# Shaping a minibinder against sirohydrochlorin cobaltochelatase

The binder covers a helical face of its target, where exposed hydrophobic side chains lie between charged ones, and extends onto neighbouring loops. The target is sirohydrochlorin cobaltochelatase from Candidatus Lokiarchaeota archaeon.

Target sequence: MKIVIVLAMHGMPPNDFPQKETLDYFMLHSRLENMPGPPSPKMQQQYAELDSKMRNWPRTKENDQYYLTSNEIATVLSNQTSHKVVVGFNEFCSPSLDEAFEEALQLNPDKIIVVTPMMTQGGEHSEKDIPEAIERAKKKNPNIKFSYVWPFDISKIAVFLAEQIKEYY

Starting binder, 82 residues: QSFFGLSEEEVERLRRALEEFGRRNGIDDLSNIDLSDPETFFEQILDIMRRYMASNFGNSDPVMKLFRIVDKAYQIYERKQQ

Co-folded model of the target and the binder:
């Protein structure tokens, strides 16, 4: 059985994105979320252009440590599991979750396992955005098995945290 | 002189909304935002947004509420830049 792991991260805006465009991006994003009806095609296009620019913005240690740490987690996880790990981001950064699924599927897996370090229940990204991305990929690939590691076992989370705490005694 | 061409009443509502948002989200800086200069105001809003998101694993949900609060002021600011 060939398994590919998708590591689903939230993503961060890069801290050197131009100030005016950052304001425009978040203002448009907020408006689109709160509109009572469908947004105009112009508003959607303006947001899409800024979103694309932000997602494709080069990431460095100085402007997006979250991105670098996400890829580091993926590398270590791949080594520890002996499975290929593909990183995807909910927001702000490429590859998107959909793009990560497309990349994972190009490896011809029998099964895709999705995992996120956003372990706390009650979050929209872990409980809505990630499941919705999985459903989109399932519809396109009905013969591939998908598993989402969710919810986490609270006792196992506590074991992990307790081991880290020991270094601060 | 009115902030952004807003009435004194509108400025007070903006200040109260920012203070309430800060209180609910543990953001002390919102009570100290400079409402006298639009350029400085939006620079402070972005700085607060970035610090909040860095401390909250990129969670953008409270940030969306912040931008809803400042939307009217931003529309006025943008028109003055034309």
């Amino acid at each position: 059985m060939k398994i590919v792991i998708v590591l689903a991260m939230h993503g961060m805006p890069p801290n050197d994105f131009p100030q005016k465009e950052t304001l425009d991006y978040f203002m448009l994003h907020s408006r689109l979320e709160n509109m009572p009806g469908p947004p105009s095609p112009k508003m959607q296009q303006q947001y899409a252009e800024l979103d694309s620019k932000m997602r494709n913005w080069p990431r460095t240690k100085e402007n997006d440590q979250y991105y670098l740490t996400s890829n580091e987690i993926a590398t270590v996880l791949s080594n520890q599991t002996s499975h290929k790990v593909v990183v995807g981001f909910n927001e702000f950064c490429s590859p998107s979750l959909d793009e990560a699924f497309e990349e994972a599927l190009q490896l011809n897996p029998d099964k895709i396992i999705v995992v996120t370090p956003m372990m706390t229940q009650g979050g929209e990204h872990s409980e809505k955005d990630i499941p919705e991305a999985i459903e989109r990929a399932k519809k396109k690939n009905p013969n591939i098995k998908f598993s989402y590691v969710w919810p986490f076992d609270i006792s196992k989370i506590a074991v992990f945290l307790a081991e880290q705490i020991k270094e601060y005694y | 002189q009115s902030f952004f061409g807003l009435s004194e009443e509108e400025v007070e509502r903006l200040r109260r909304a920012l203070e309430e948002f800060g209180r609910r989200n543990g953001i002390d800086d919102l009570s100290n935002i400079d409402l006298s200069d639009p350029e400085t105001f939006f620079e402070q809003i972005l700085d607060i947004m970035r610090r909040y998101m860095a401390s909250n694993f990129g969670n953008s949900d409270p940030v969306m509420k912040l931008f809803r609060i400042v939307d009217k002021a931003y529309q006025i600011y943008e028109r003055k830049q034309q």

Binder helices 3 and 4 lie across target Leu23, Phe26 and Met27, with salt bridges to target Lys20 and Arg31 alongside. This starting design is the current lead until a trial improves on it. Every structure and effect on binding described here is computed, not measured.

## Trial 1: M49S+F57P+F67M

Problem: What follows from replacing three bulky side chains across both helices?

Solution: M49S+F57P+F67M is expected to enhance affinity and becomes the current lead. Ser49 still meets target Phe26, while Pro57 rests on target Tyr66, which Phe57 only grazes. Flexible Met67 keeps target Phe26 and Met27 and adds Ser30. The fit may be closer, though no substitution earns sole credit.

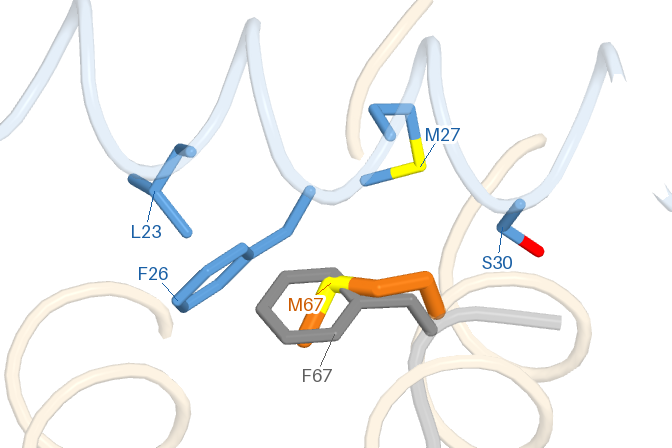
F67M, with the old side chain gray, the new one orange, and target Leu23, Phe26, Met27 and Ser30 blue. These views use one predicted model apiece and draw its polar contacts as dashes; the text counts only contacts that most of the models share.

## Trial 2: E43N+R50M+D71E

Problem: What if helix 3 loses two charges and a helix 4 acid lengthens?

Solution: Predicted affinity stays about level with E43N+R50M+D71E, so the current lead stands. Met50 trades arginine's hydrogen bonds to target Pro14, Phe17 and Thr22 for packing against Pro13 and Phe26. Asn43 gains a hydrogen bond to target Gln19, and Glu71 keeps the salt bridge to target Arg31. Gains and losses may cancel.

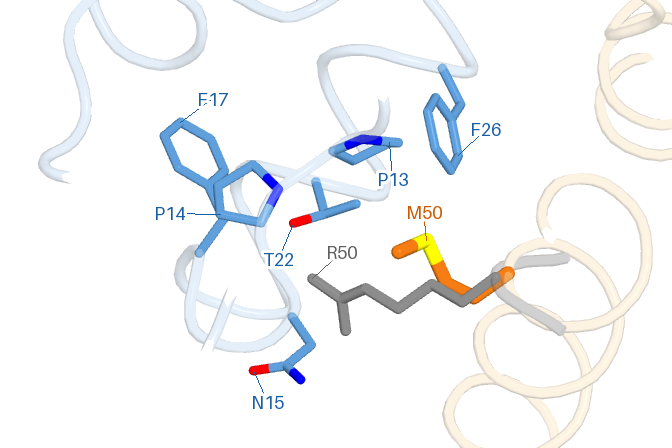
R50M beside target Pro13, Pro14, Phe17, Thr22 and Phe26.

## Trial 3: R50W+G58N

Problem: How do tryptophan in helix 3 and asparagine in helix 4 fare?

Solution: R50W+G58N is expected to leave affinity much the same and is not kept. Trp50 retains contact with target Asn15 but loses arginine's hydrogen bonds. Asn58 reaches target Met118, which glycine does not, perhaps compensating.

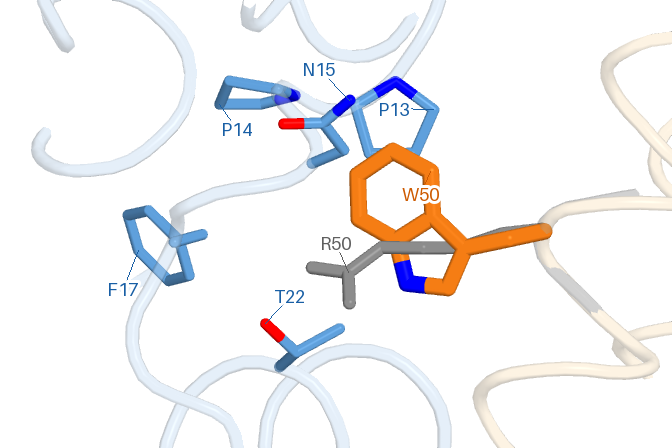
R50W near target Pro14, Asn15, Phe17 and Thr22.

## Trial 4: L46S+P57W+E78Y

Problem: What happens with serine in helix 3 and two new aromatics in helix 4?

Solution: L46S+P57W+E78Y is expected to reduce affinity sharply. Ser46 hydrogen-bonds to target Gln19 but gives up leucine's packing against Thr22 and Phe26, plausibly a costly loss of nonpolar cover. Trp57 moves from target Tyr66 to Met118, and Tyr78 touches target Lys20 without a salt bridge.

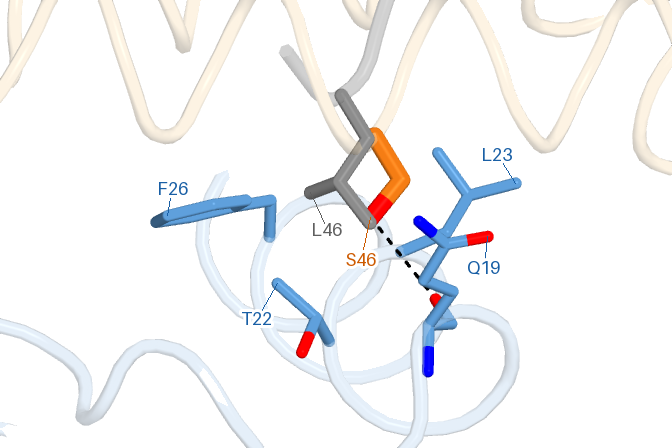
L46S with target Gln19, Thr22, Leu23 and Phe26.

## Trial 5: M53L+A54M+M64S

Problem: Does it matter where the binder's methionines sit?

Solution: Little change in affinity is expected from M53L+A54M+M64S, which is set aside. Leu53 preserves packing against target Pro13, Phe26 and Phe92, and Met54, like alanine, only brushes target Met12. Ser64 exchanges packing for side-chain hydrogen bonds to target Ser30 and Glu33.

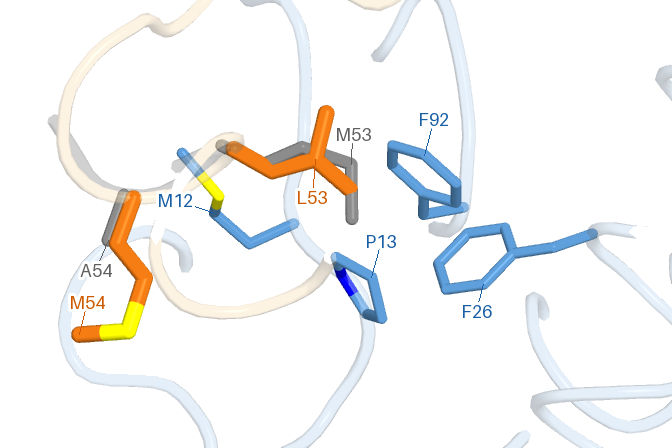
M53L+A54M among target Met12, Pro13, Phe26 and Phe92.

## Trial 6: F42V+A54M+R68K

Problem: How does A54M fare alongside smaller residues at 42 and 68?

Solution: A large drop in affinity is predicted for F42V+A54M+R68K. Lys68 loses arginine's hydrogen bond to target Asn34, and binder Arg50 loses those to target Phe17 and Thr22. Val42 still meets target Leu23, with less surface to offer. Met54's new packing against target Met12 and Tyr66 apparently cannot compensate.

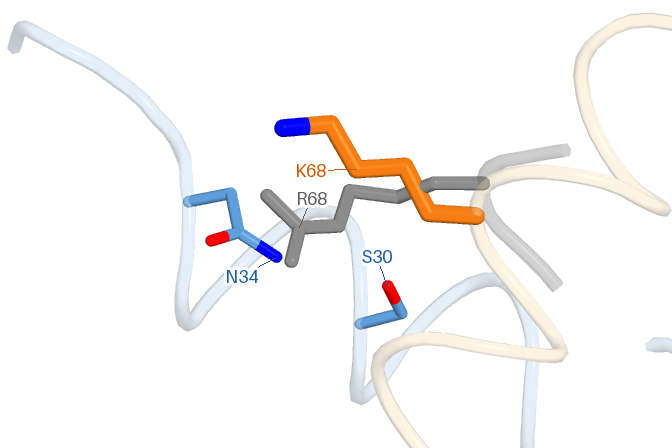
R68K beside target Ser30 and Asn34.

## Trial 7: F42Y+E78Q

Problem: What do an added hydroxyl at 42 and an amide at 78 do?

Solution: F42Y+E78Q is expected to reduce affinity greatly. Tyr42 stays on target Leu23, but Gln78 loses the salt bridge to target Lys20, and binder Tyr74 loses target Leu23 and Asp24. This whole end of the interface may be unsettled.

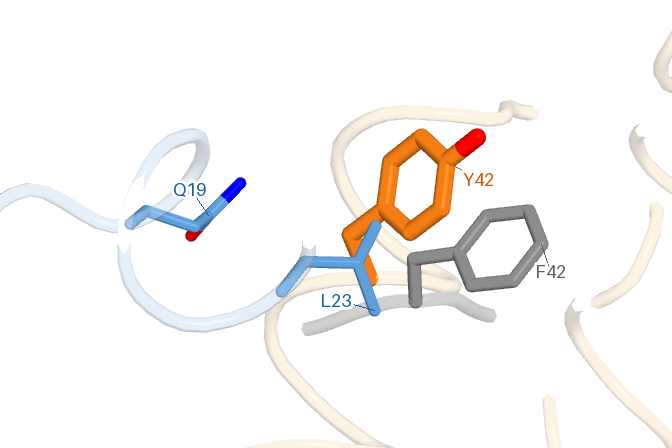
F42Y next to target Gln19 and Leu23.

## Trial 8: E43P+R50K+E78F

Problem: What if position 78 turns aromatic while helix 3 takes proline and lysine?

Solution: E43P+R50K+E78F leaves expected affinity about unchanged and is not adopted. Pro43 remains marginal, and Lys50 replaces arginine's hydrogen bonds by bonding to the backbone of target Asn15. Phe78 lies against target Lys20 and Leu23, suggesting that packing can stand in for the salt bridge.

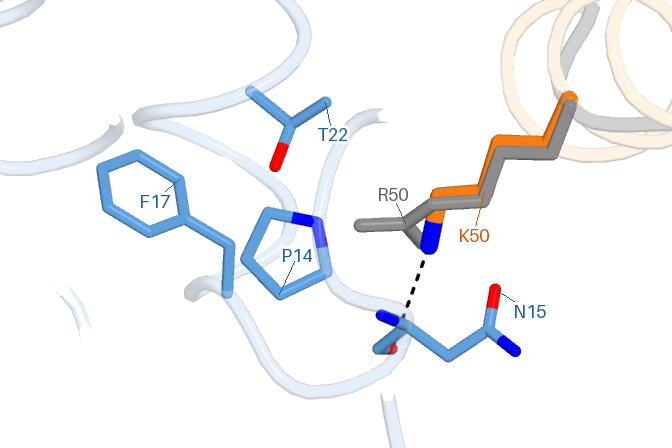
R50K with target Pro14, Asn15, Phe17 and Thr22.

## Trial 9: S60F+D61K+R68Q

Problem: How does helix 4 respond to a ring, a charge reversal and an amide?

Solution: Together, S60F+D61K+R68Q is expected to enhance affinity, and all three carry forward. Where serine hardly reaches the target, Phe60 packs against its Phe26, His29 and Phe92. Lys61 turns an idle position into a salt bridge with target Glu124. Gln68 preserves the hydrogen bond to target Asn34, so the first two are likelier contributors.

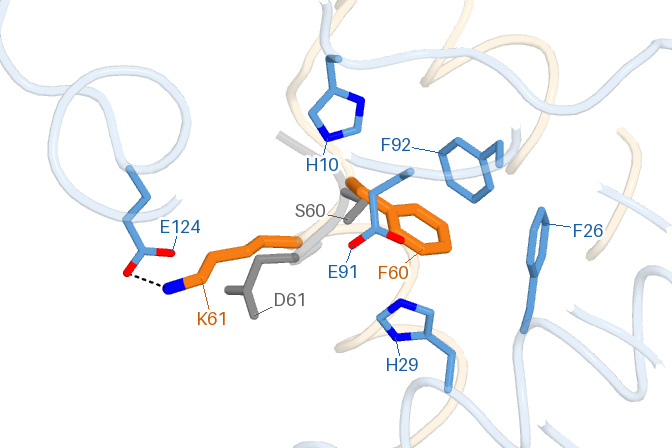
S60F+D61K among target Phe26, His29, Phe92 and Glu124.

## Trial 10: P57A+Q68F

Problem: What comes of alanine and phenylalanine in helix 4?

Solution: Affinity is expected to fall with P57A+Q68F. Phe68 touches target Asn34 but cannot reproduce glutamine's hydrogen bond. Position 57 makes only glancing contacts before and after, so any cost there may reflect losing proline's rigidity.

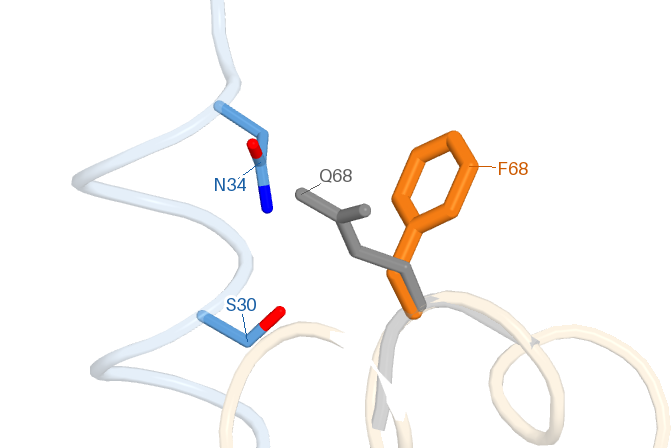
Q68F near target Ser30 and Asn34.

## Trial 11: F42L+D71N+Y74R

Problem: What if two aromatics and an acid are replaced at one end of the interface?

Solution: F42L+D71N+Y74R is expected to reduce affinity substantially. Asn71 loses the salt bridge to target Arg31. Arg74 pairs with target Asp24, but gives up Leu23 and brings positive charge near Lys20. Leu42 keeps target Leu23, though perhaps covering it less fully.

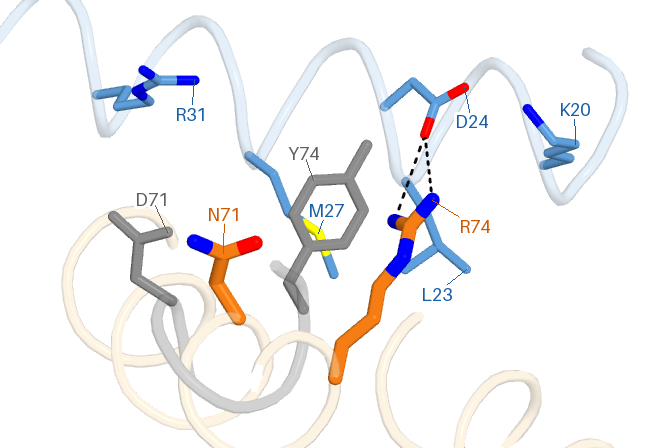
Y74R+D71N facing target Lys20, Leu23, Asp24, Met27 and Arg31.

## Trial 12: F60S+M67V+Y74N

Problem: How do three smaller side chains along helix 4 fare?

Solution: Predicted affinity falls steeply with F60S+M67V+Y74N, and the binder cannot be placed reliably. The original residues cover target Leu23, Phe26 and Met27, so lost hydrophobic contact is a reasonable guess.

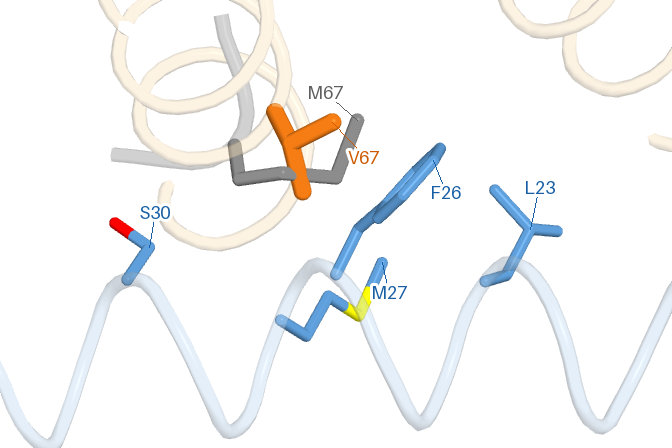
M67V with target Leu23, Phe26, Met27 and Ser30.

## Trial 13: L46V+G58E

Problem: What follows from a shorter hydrophobe at 46 and an acid at 58?

Solution: L46V+G58E is expected to enhance affinity and becomes the current lead. Val46 keeps target Gln19 and Thr22 and exchanges Phe26 for Leu23. Unlike glycine, Glu58 reaches target Met118, Gly123 and His125, hydrogen-bonding to the His125 backbone. This wider footprint may explain the gain, though neither substitution is tested alone.

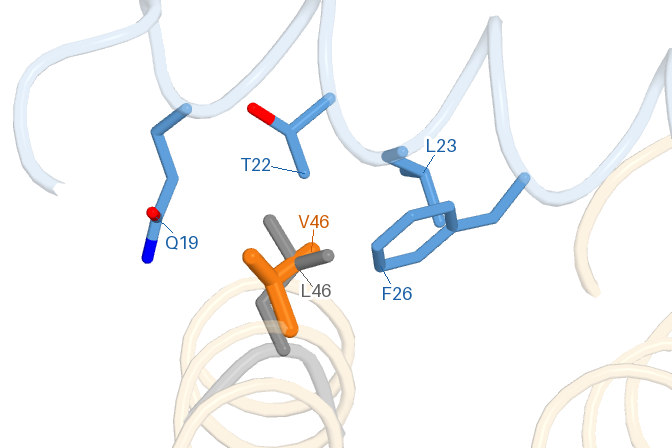
L46V beside target Gln19, Thr22, Leu23 and Phe26.

## Trial 14: P57K+E58F+K61Y

Problem: What do a lysine and two aromatics do early in helix 4?

Solution: P57K+E58F+K61Y is expected to reduce affinity severely. No trustworthy bound arrangement emerges, so the new contacts are unknown. Removing proline's packing, the hydrogen bond to target His125 and the salt bridges to target Glu33 and Glu124 could all contribute.

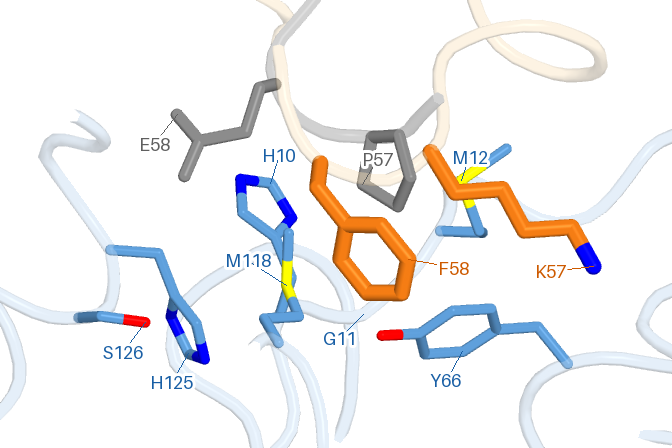
E58F+P57K overlaid on the current lead's pose, near target His10, Met12, Tyr66, Met118 and His125.

## Trial 15: P57A+D71H+Y74F

Problem: What if helix 4 gives up a proline, an acid and a hydroxyl?

Solution: Much weaker binding is predicted for P57A+D71H+Y74F. Ala57 gains a backbone hydrogen bond to target His10 but loses packing against His10, Met12 and Tyr66. His71 touches target Arg31 without a salt bridge. Phe74 keeps only target Met27, lacking the hydroxyl that bonds to Asp24.

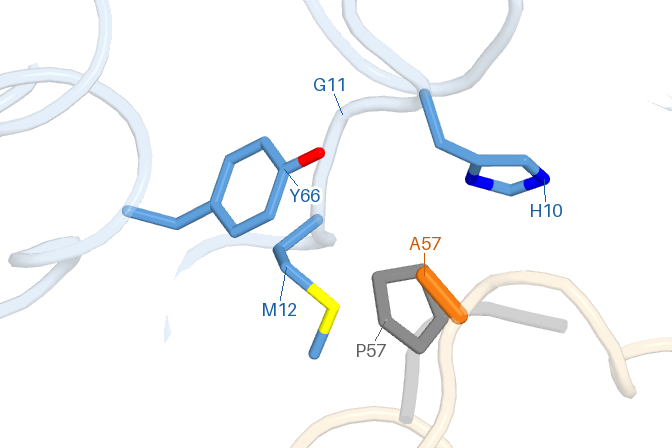
P57A among target His10, Gly11, Met12 and Tyr66.

## Trial 16: D47N+V63E

Problem: What happens when helix 3 loses an acid and helix 4 gains one?

Solution: D47N+V63E is expected to reduce affinity. Asn47 loses the hydrogen bond to target Gln19. Glu63 only skims target Phe26, whose nonpolar ring probably suits valine better than a carboxylate.

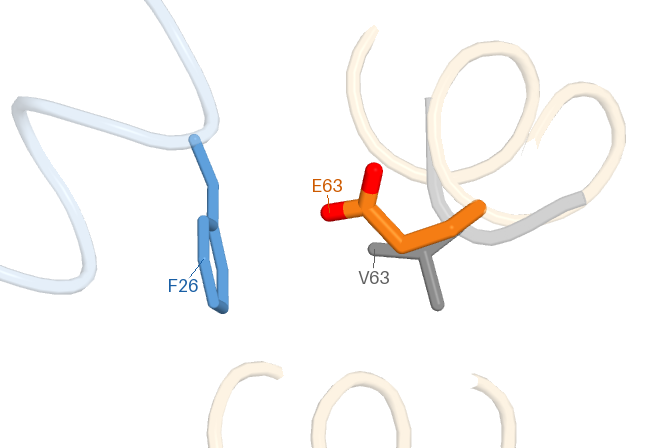
V63E next to target Phe26.

## Trial 17: E58K+D71E

Problem: How do a reversed charge at 58 and a longer acid at 71 fare?

Solution: Reduced affinity is expected from E58K+D71E. Lys58 retains target Met118 but loses Gly123 and His125. Glu71 keeps aspartate's contacts with target Met27 and Arg31, making position 58 the likelier cause.

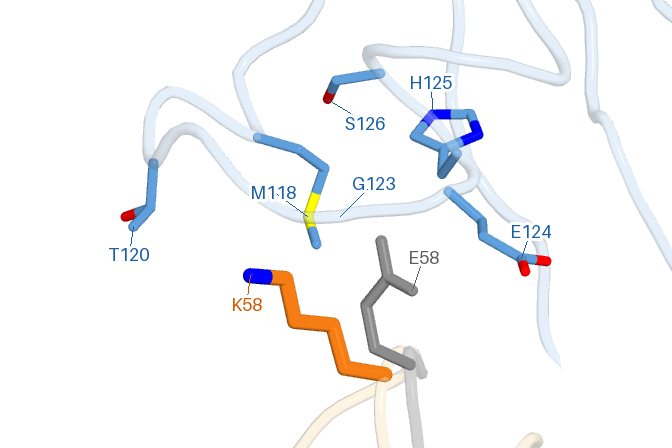
E58K near target Met118, Gly123 and His125.

## Trial 18: N56E+F60R+E78D

Problem: What do a loop acid, arginine at 60 and a shorter acid at 78 bring?

Solution: N56E+F60R+E78D is expected to reduce affinity considerably. Arg60 forms salt bridges with target Glu33 and Glu91 but abandons Phe26 and Phe92, suggesting that aromatic packing matters more here. Glu56 finds no lasting partner, and Asp78 still pairs with target Lys20.

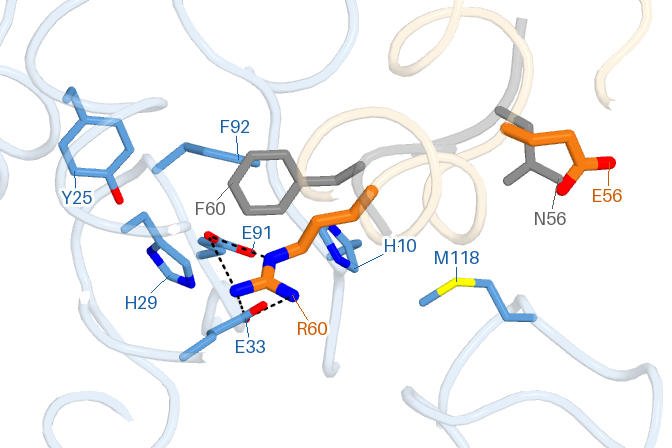
F60R+N56E with target His29, Glu33, Glu91, Phe92 and Met118.

## The resulting design: L46V+M49S+F57P+G58E+S60F+D61K+F67M+R68Q

The best design combines trials 1, 9 and 13. Its interface is modelled with confidence, and its predicted binding is far better than the starting binder's.

Final sequence: QSFFGLSEEEVERLRRALEEFGRRNGIDDLSNIDLSDPETFFEQIVDISRRYMASNPENFKPVMKLMQIVDKAYQIYERKQQ

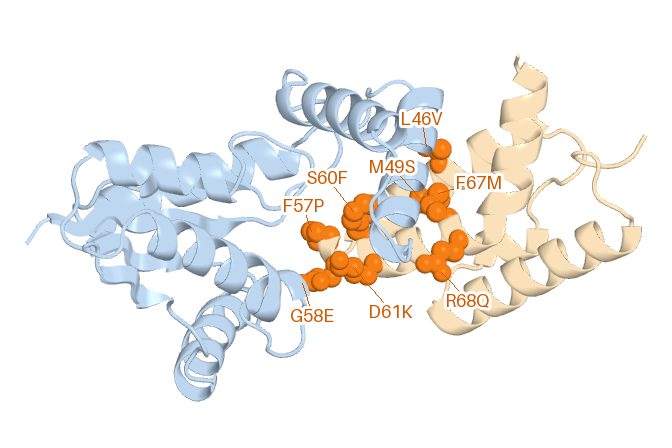
The final complex, with the target pale blue, the binder pale orange and the substituted side chains as orange spheres.

## What this target wants

The predictions favor hydrophobic cover over target Leu23, Phe26, Met27 and Phe92. The binder supplies it with aromatics at 42, 60 and 74 and aliphatic or methionine side chains at 46, 53, 63 and 67, while Pro57 rests on target His10, Met12 and Tyr66.

Around that core, they favor matched polar partners: Glu58 for the backbone of target His125, Lys61 for target Glu33 and Glu124, glutamine or arginine at 68 for target Asn34, an acid at 71 for target Arg31, and the Tyr74 hydroxyl for target Asp24. Binder positions 43, 50 and 64 appear more tolerant.

Designs fare worse with charge at 60 or 63, serine at 46, or replacements for Phe42, Pro57 or Tyr74. Because every trial combines substitutions, these preferences for single positions remain inferences.